Interviewer: What is the target, and where does the binder sit?

Designer: It is a DinB-like domain-containing protein from Candidatus Thorarchaeota, possibly one domain of the full protein. The site spans helices and neighboring loops, mixing hydrophobic and polar side chains. All structures and binding effects here are computed predictions, not laboratory measurements.

Interviewer: The target sequence is: MFEVMTAALKNSINGQHIHVDPIAALQNLTYEMASEIPGNGEHSCWHILYHIVFWQDLMLEALRGKEDVSWPKNNEPSWPNELPQDNKKWDELVQRFKLGIEEAYQSTENIESLEDLPSWPKVPVFRALMVLGQHNAYHIGEIVATRQALGFWPPSPDHKTF

The starting minibinder, of 68 residues, is: SDFFDSLSPYKQYMYVAFLSQLQDAYDELVRQVGDPNDPEVILFRDFGIKQFKDSVEDLKGTFFDYMS

The two are predicted to dock like this:
Amino acid sequence: MFEVMTAALKNSINGQHIHVDPIAALQNLTYEMASEIPGNGEHSCWHILYHIVFWQDLMLEALRGKEDVSWPKNNEPSWPNELPQDNKKWDELVQRFKLGIEEAYQSTENIESLEDLPSWPKVPVFRALMVLGQHNAYHIGEIVATRQALGFWPPSPDHKTF
Amino acid sequence: SDFFDSLSPYKQYMYVAFLSQLQDAYDELVRQVGDPNDPEVILFRDFGIKQFKDSVEDLKGTFFDYMS
């Protein structure tokens, strides 16, 4: 049972079943490119990745067993008001995303309890990792679409979907 | 269904993703074990049904509105 559950979660997190590696989808973006909003859109790649990492960080706190995760009361904190001022700010966000994915991967090895997380009622580790993987996949799809609309896709001449 | 059709596009995605991932994991467990009546398979099915039902209830609330 747990081996099948772990395999399903790992595929959800690394993108094997969504066709795009979430990390590869960010390849070769500068902070200037990440700040561009497509003509018919509301959000740049920076806004979308910030939103991903905001929720990823909270879900990882819950997965660590934190008792008092500060779940937001609305969506406003998950959408930044400011753009990155330099590549350092952008690279820090990308690094938080990468480290969070790695932590989520390691957490798939700890699905021994079917009990609810302390700070996420009715949500055990298995479902929390499903939500994390699905949320990341949805918004990575938006990043790919944003890059296409701006002319920044594919990220390199040798990019492969699989 | 009326419920599914009432969901935002993001919530419709989450509904389908929950169902698909649980069904795929169940099908793989049945394939590995070879008997859908094996106690391990039944335990996963009952756990998966509970997770799906709880996910559907969450889709009625605001949590996934904030994530969208």

Each step mutates the parent, meaning the best design so far, and is compared with it. What does Y13H do?

Designer: It is predicted to bind much more weakly. Tyr13, on binder helix 2, hydrogen-bonds to the target's Gln134 backbone and rests against Gln134 and Tyr138. With histidine, the binder has no reliable placement, perhaps because the smaller ring cannot span those contacts.

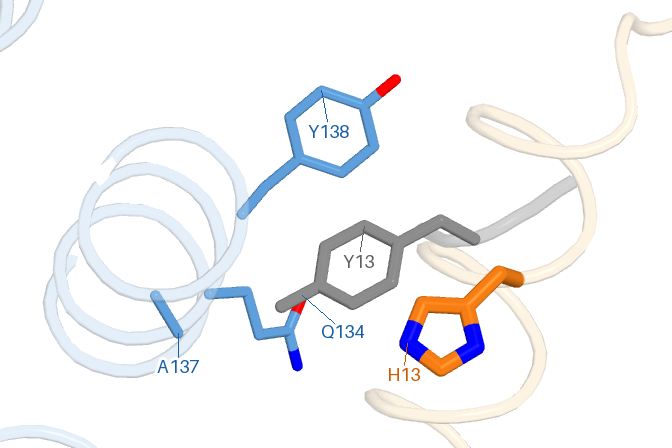
Y13H is overlaid on the parent's pose, with the old side chain gray, the new one orange, and target Gln134, Ala137 and Tyr138 blue. Here and below, any dashes link polar atoms that lie close in one sampled model; the text follows the consensus of the predictions, so the two can differ.

Interviewer: And F47L, on helix 3?

Designer: A large predicted loss. Phenylalanine covers target Met5, Leu114, Pro124 and Phe126, while leucine reaches only Leu114 and Phe126, apparently underfilling this hydrophobic patch. Binder Gln21 also loses its hydrogen bond to target Ser12.

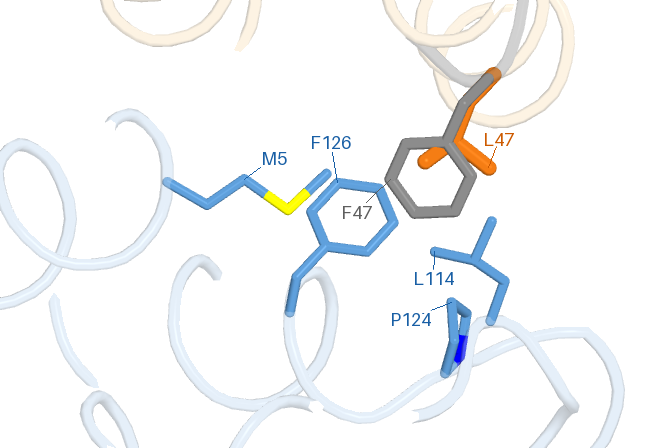
F47L is shown with target Met5, Leu114, Pro124 and Phe126.

Interviewer: What about S68Y, at the binder's C-terminus?

Designer: That is computed to be strongly unfavorable. Serine only grazes target His51, Trp79 and His139, yet tyrosine leaves the complex uncertain. There may be too little room for a ring.

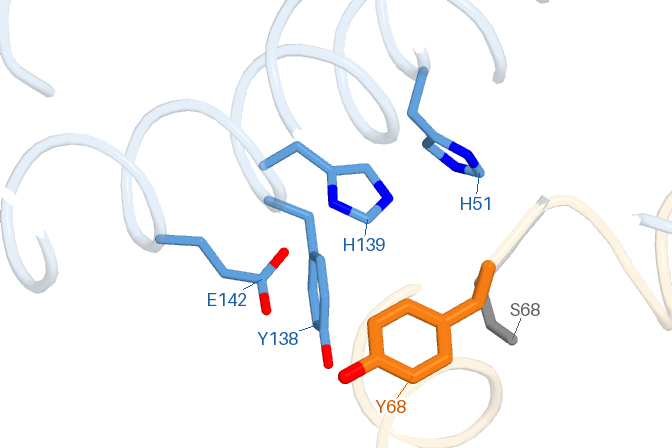
S68Y appears beside target His51, Tyr138, His139 and Glu142.

Interviewer: How does M14G fare on helix 2?

Designer: It is predicted to bind far worse. Methionine lies against target Val131 and Gln134, and with glycine no dependable arrangement emerges. Removing the side chain probably costs that packing, and may loosen the helix too.

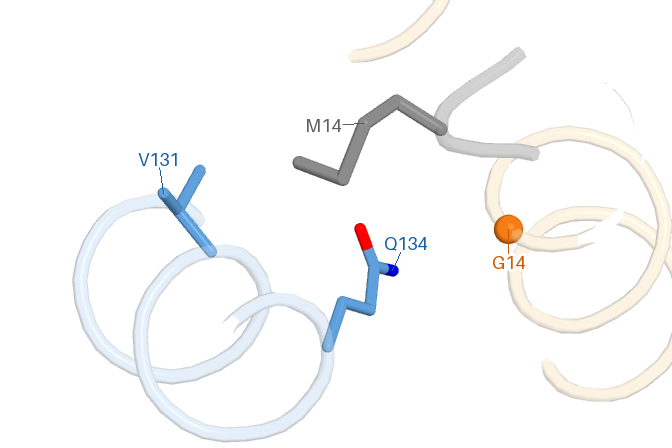
M14G is overlaid on the parent's pose near target Val131 and Gln134.

Interviewer: What happens with L43M, on helix 3?

Designer: Binding is predicted to be weaker. Leucine touches target Met1, whereas the new methionine makes no lasting target contact. Both are hydrophobic, so leucine's branched, less flexible shape may be what matters.

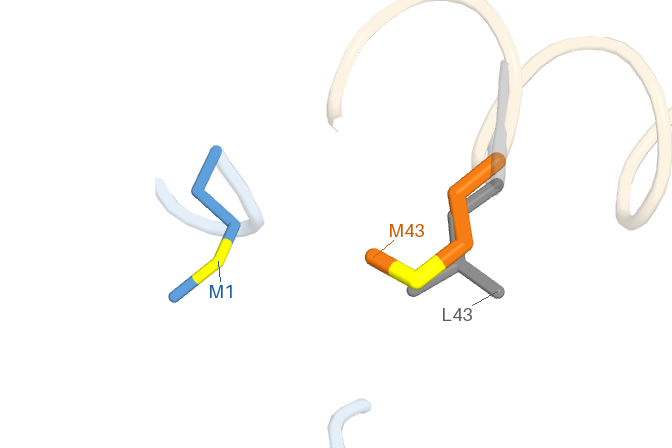
L43M is shown beside target Met1.

Interviewer: And F18L, on helix 2?

Designer: Predicted binding is about the same, so the parent stays. Phenylalanine meets target Met130, Val131 and Gln134, while leucine keeps only Met130. New hydrogen bonds may compensate, linking binder Tyr13, Gln21 and Gln51 to target Gln134, the Ala8 backbone and Arg127, respectively.

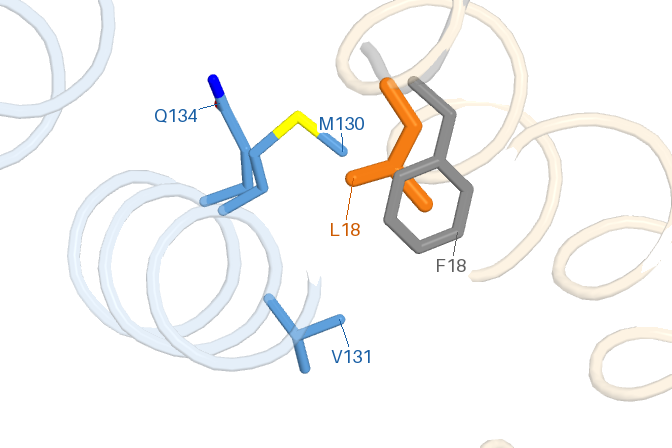
F18L appears with target Met130, Val131 and Gln134.

Interviewer: What does M67Q do on helix 4?

Designer: It brings a large predicted loss. Methionine nestles among target Trp55, Met59, Val131 and His135, while its backbone hydrogen-bonds to target His51, His135 and His139. The glutamine variant cannot be placed with confidence. Its polar amide probably suits these largely hydrophobic surroundings poorly, despite the similar length.

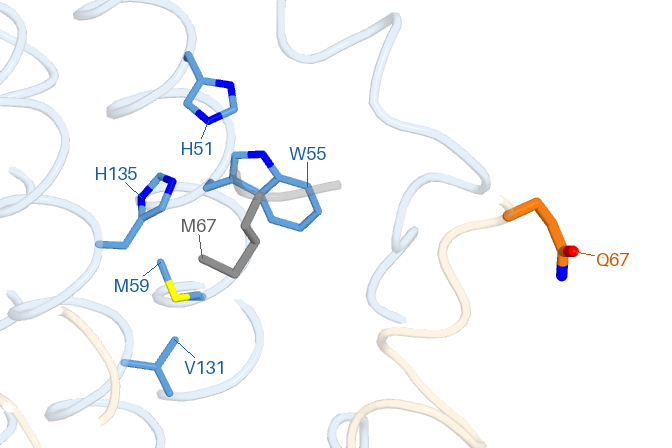
M67Q is overlaid on the parent's pose among target His51, Trp55, Met59, Val131 and His135.

Interviewer: How about Y10E, on helix 2?

Designer: The mutation is computed to be highly unfavorable. Tyrosine leans on the rings of target His135 and Tyr138, and with glutamate the binder's position is unresolved. A carboxylate is likely a poor substitute for that aromatic surface.

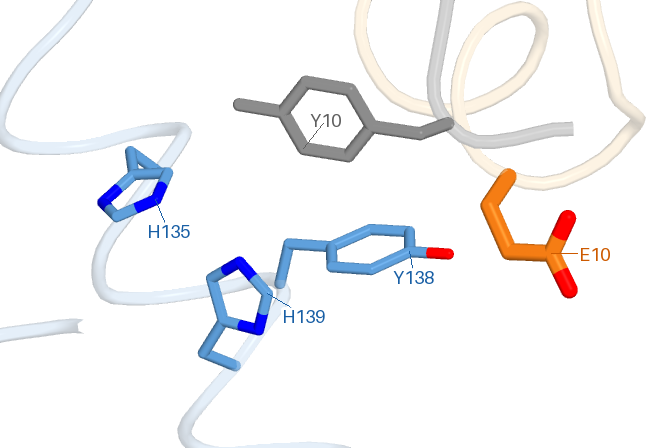
Y10E is overlaid on the parent's pose by target His135, Tyr138 and His139.

Interviewer: And E40R, on helix 3?

Designer: It is predicted to bind far more weakly. Glutamate touches target Met1 and hydrogen-bonds to its backbone, while arginine yields no trustworthy complex. Arginine's side chain cannot accept such a bond, and the target's amino terminus may repel it.

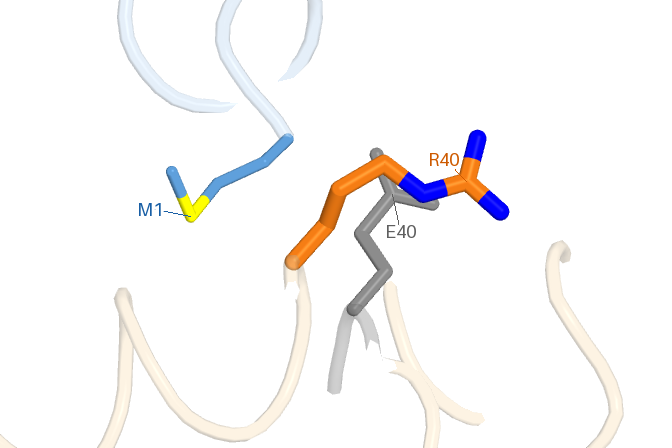
E40R is overlaid on the parent's pose beside target Met1.

Interviewer: What comes of A25F, on helix 2?

Designer: Essentially no predicted change, and it is not kept. Alanine just brushes target Val4 and Ala8, whereas phenylalanine settles against Ala8, Leu9, Phe126 and Met130. The ring seems to fit, but the contacts don't explain why it brings no gain.

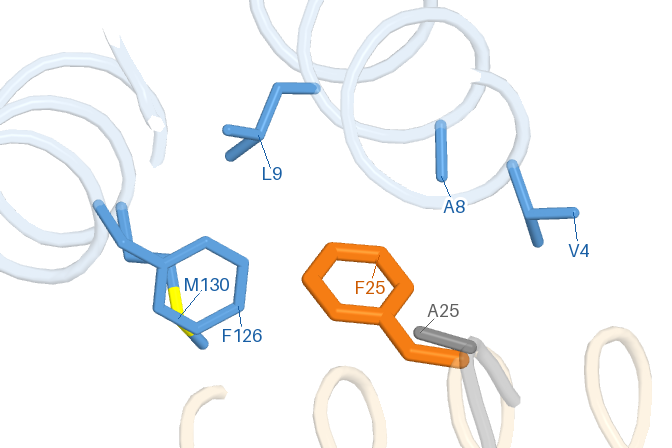
A25F is shown with target Val4, Ala8, Leu9, Phe126 and Met130.

Interviewer: What about Y13M?

Designer: A large predicted loss. Methionine still meets target Tyr138 but gives up tyrosine's packing and backbone hydrogen bond with target Gln134. The bond from binder Gln21 to target Ser12 also goes. Together with histidine, this suggests the position needs tyrosine's combination of reach, ring and hydroxyl.

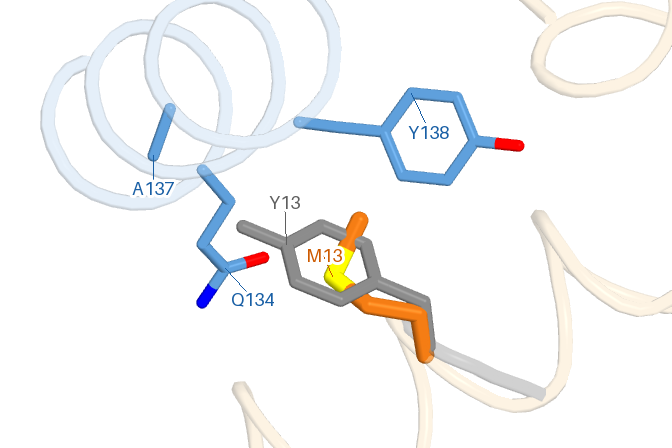
Y13M appears with target Gln134, Ala137 and Tyr138.

Interviewer: And M14H?

Designer: This variant is predicted to bind much worse. Where methionine contacts target Val131 and Gln134, histidine leaves no credible binding geometry. Neither it nor glycine offers a long, flexible, nonpolar side chain, which may be the requirement.

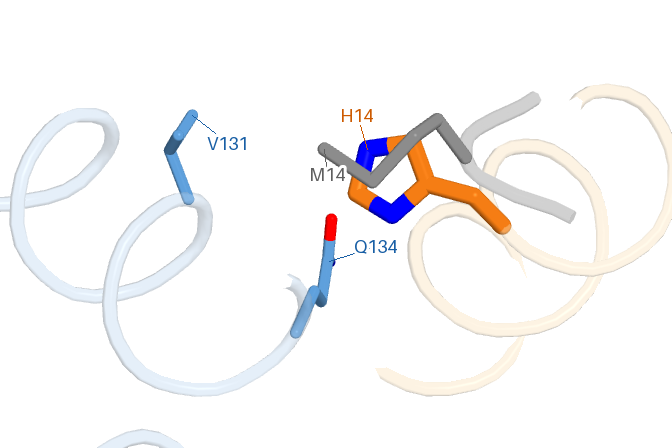
M14H is overlaid on the parent's pose near target Val131 and Gln134.

Interviewer: How does S55D fare on helix 3?

Designer: It is computed to be very unfavorable. Serine hydrogen-bonds to target Arg127, and with aspartate the binder's placement becomes doubtful. An acid near arginine looks complementary, so the contacts leave this unexplained.

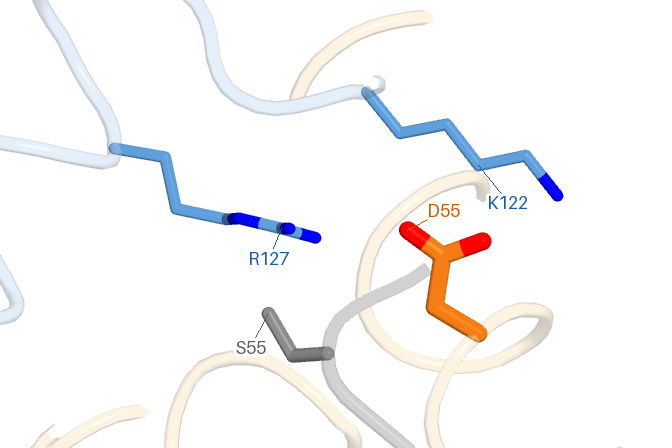
S55D is overlaid on the parent's pose by target Lys122 and Arg127.

Interviewer: What does Y66N do on helix 4?

Designer: It is predicted to bind more tightly and becomes the parent. Tyrosine contacts target Trp55, Lys73, Asn74 and Asn75, and hydrogen-bonds to the Lys73 backbone. Asparagine retains Trp55 and Asn74, while binder Asp54 gains a salt bridge to target Arg127. A smaller polar residue may suit this polar loop and let the binder settle differently.

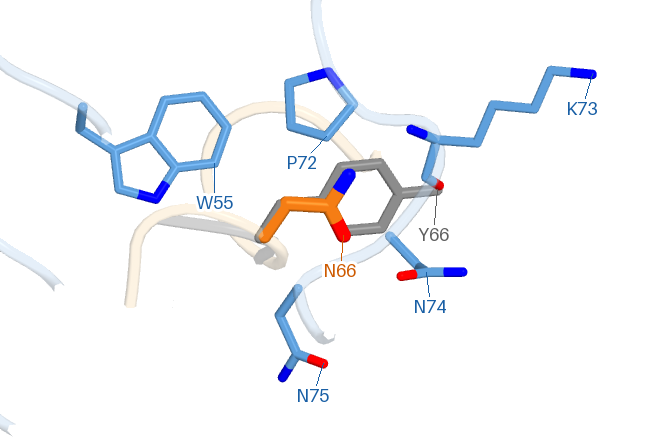
Y66N is shown with target Trp55, Pro72, Lys73, Asn74 and Asn75.

Interviewer: And D54N, on helix 3?

Designer: Predicted binding holds about level, and Asp54 stays. Asparagine trades the salt bridge with target Arg127 for contact with target Lys122. Binder Phe18 shifts from target Val131 and Gln134 to Arg127, and binder Gln21 stops packing against Gln134. The new contacts may offset the lost ones.

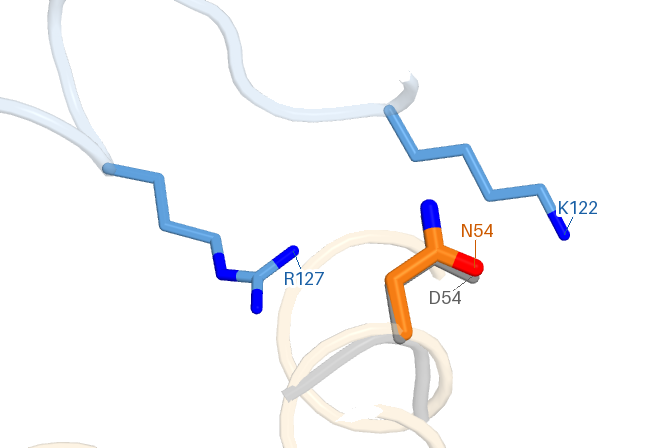
D54N appears beside target Lys122 and Arg127.

Interviewer: What happens with A17Y, on helix 2?

Designer: The predicted loss is large. Either residue touches target Gln134, but with tyrosine, binder Tyr13 and Gln21 lose hydrogen bonds to Gln134, and binder Phe18 loses contact with it. Although binder Tyr10 gains packing and a hydrogen bond there, the added bulk seems to displace its neighbors.

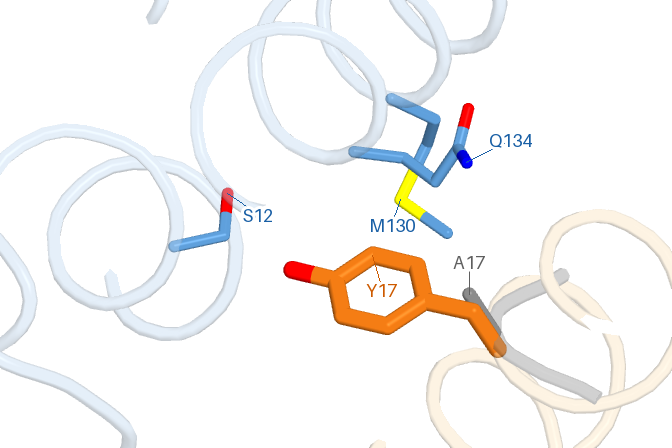
A17Y is shown with target Ser12, Met130 and Gln134.

Interviewer: How about Y10F?

Designer: A predicted gain, so it joins Y66N in the parent. Phenylalanine keeps tyrosine's contacts with target His135 and Tyr138, though binder Tyr13 loses its bond to the target's Gln134 backbone. Alongside Y10E, this suggests the ring is what counts. Dropping the hydroxyl may ease burial, but the contacts don't establish that.

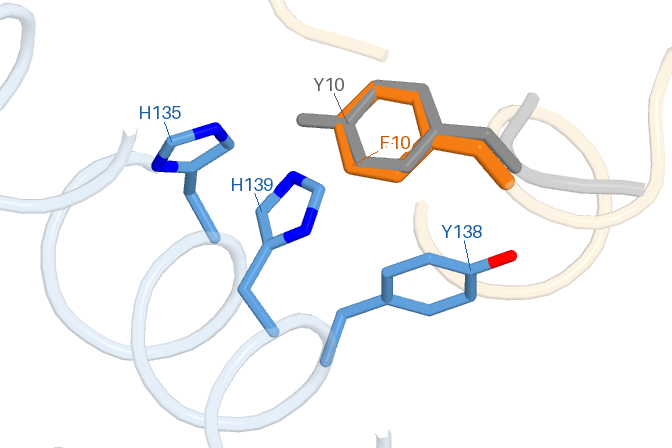
Y10F appears with target His135, Tyr138 and His139.

Interviewer: And D54Y?

Designer: It is computed to be roughly neutral and is not carried forward. Tyrosine rests on target Lys122, giving up the Arg127 salt bridge. Binder Phe18 exchanges target Val131 for Arg127, and binder Leu22 loses target Met130. As with asparagine, the bridge appears dispensable.

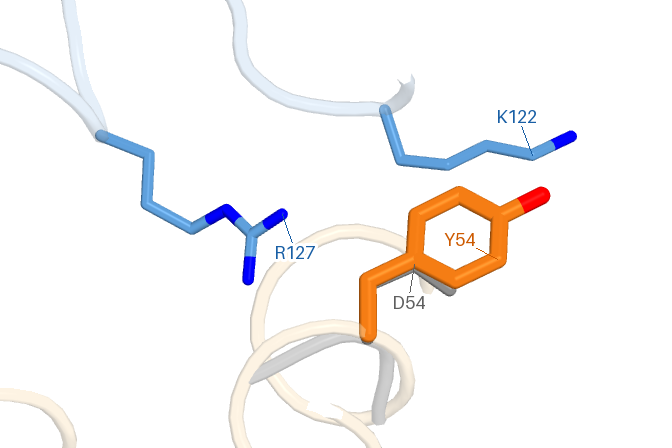
D54Y is shown beside target Lys122 and Arg127.

Interviewer: Which design is best overall?

Designer: Y10F/Y66N, which has a confidently modelled interface and is predicted to bind better than the start. Its sequence is: SDFFDSLSPFKQYMYVAFLSQLQDAYDELVRQVGDPNDPEVILFRDFGIKQFKDSVEDLKGTFFDNMS

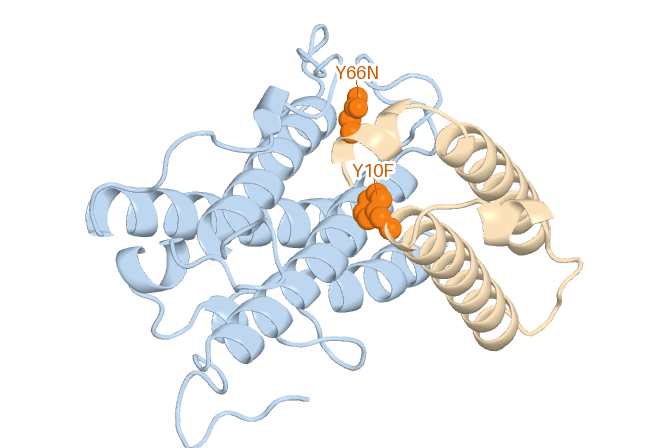
The whole complex shows the target in pale blue, the binder in pale orange, and the Y10F/Y66N side chains as orange spheres.

Interviewer: What does this target want from a binder?

Designer: On binder helix 2, the predictions favor Phe10 against target His135 and Tyr138, with Tyr13, nonpolar Met14, small Ala17 and hydrogen-bonding Gln21 surrounding target Gln134. On helix 3, they favor acidic Glu40 and branched Leu43 by target Met1, aromatic Phe47 on the hydrophobic patch, and serine at 55. On helix 4, they favor compact, polar Asn66 by the target loop and hydrophobic Met67 against target Trp55 and Met59.

Binder positions 18, 25 and 54 tolerate the substitutions tried. The predictions argue against bulky rings at 17 and 68, acids at 10 and 55, charge reversal at 40, polar replacements at 14 and 67, and trimming the side chains at 13, 14 and 47.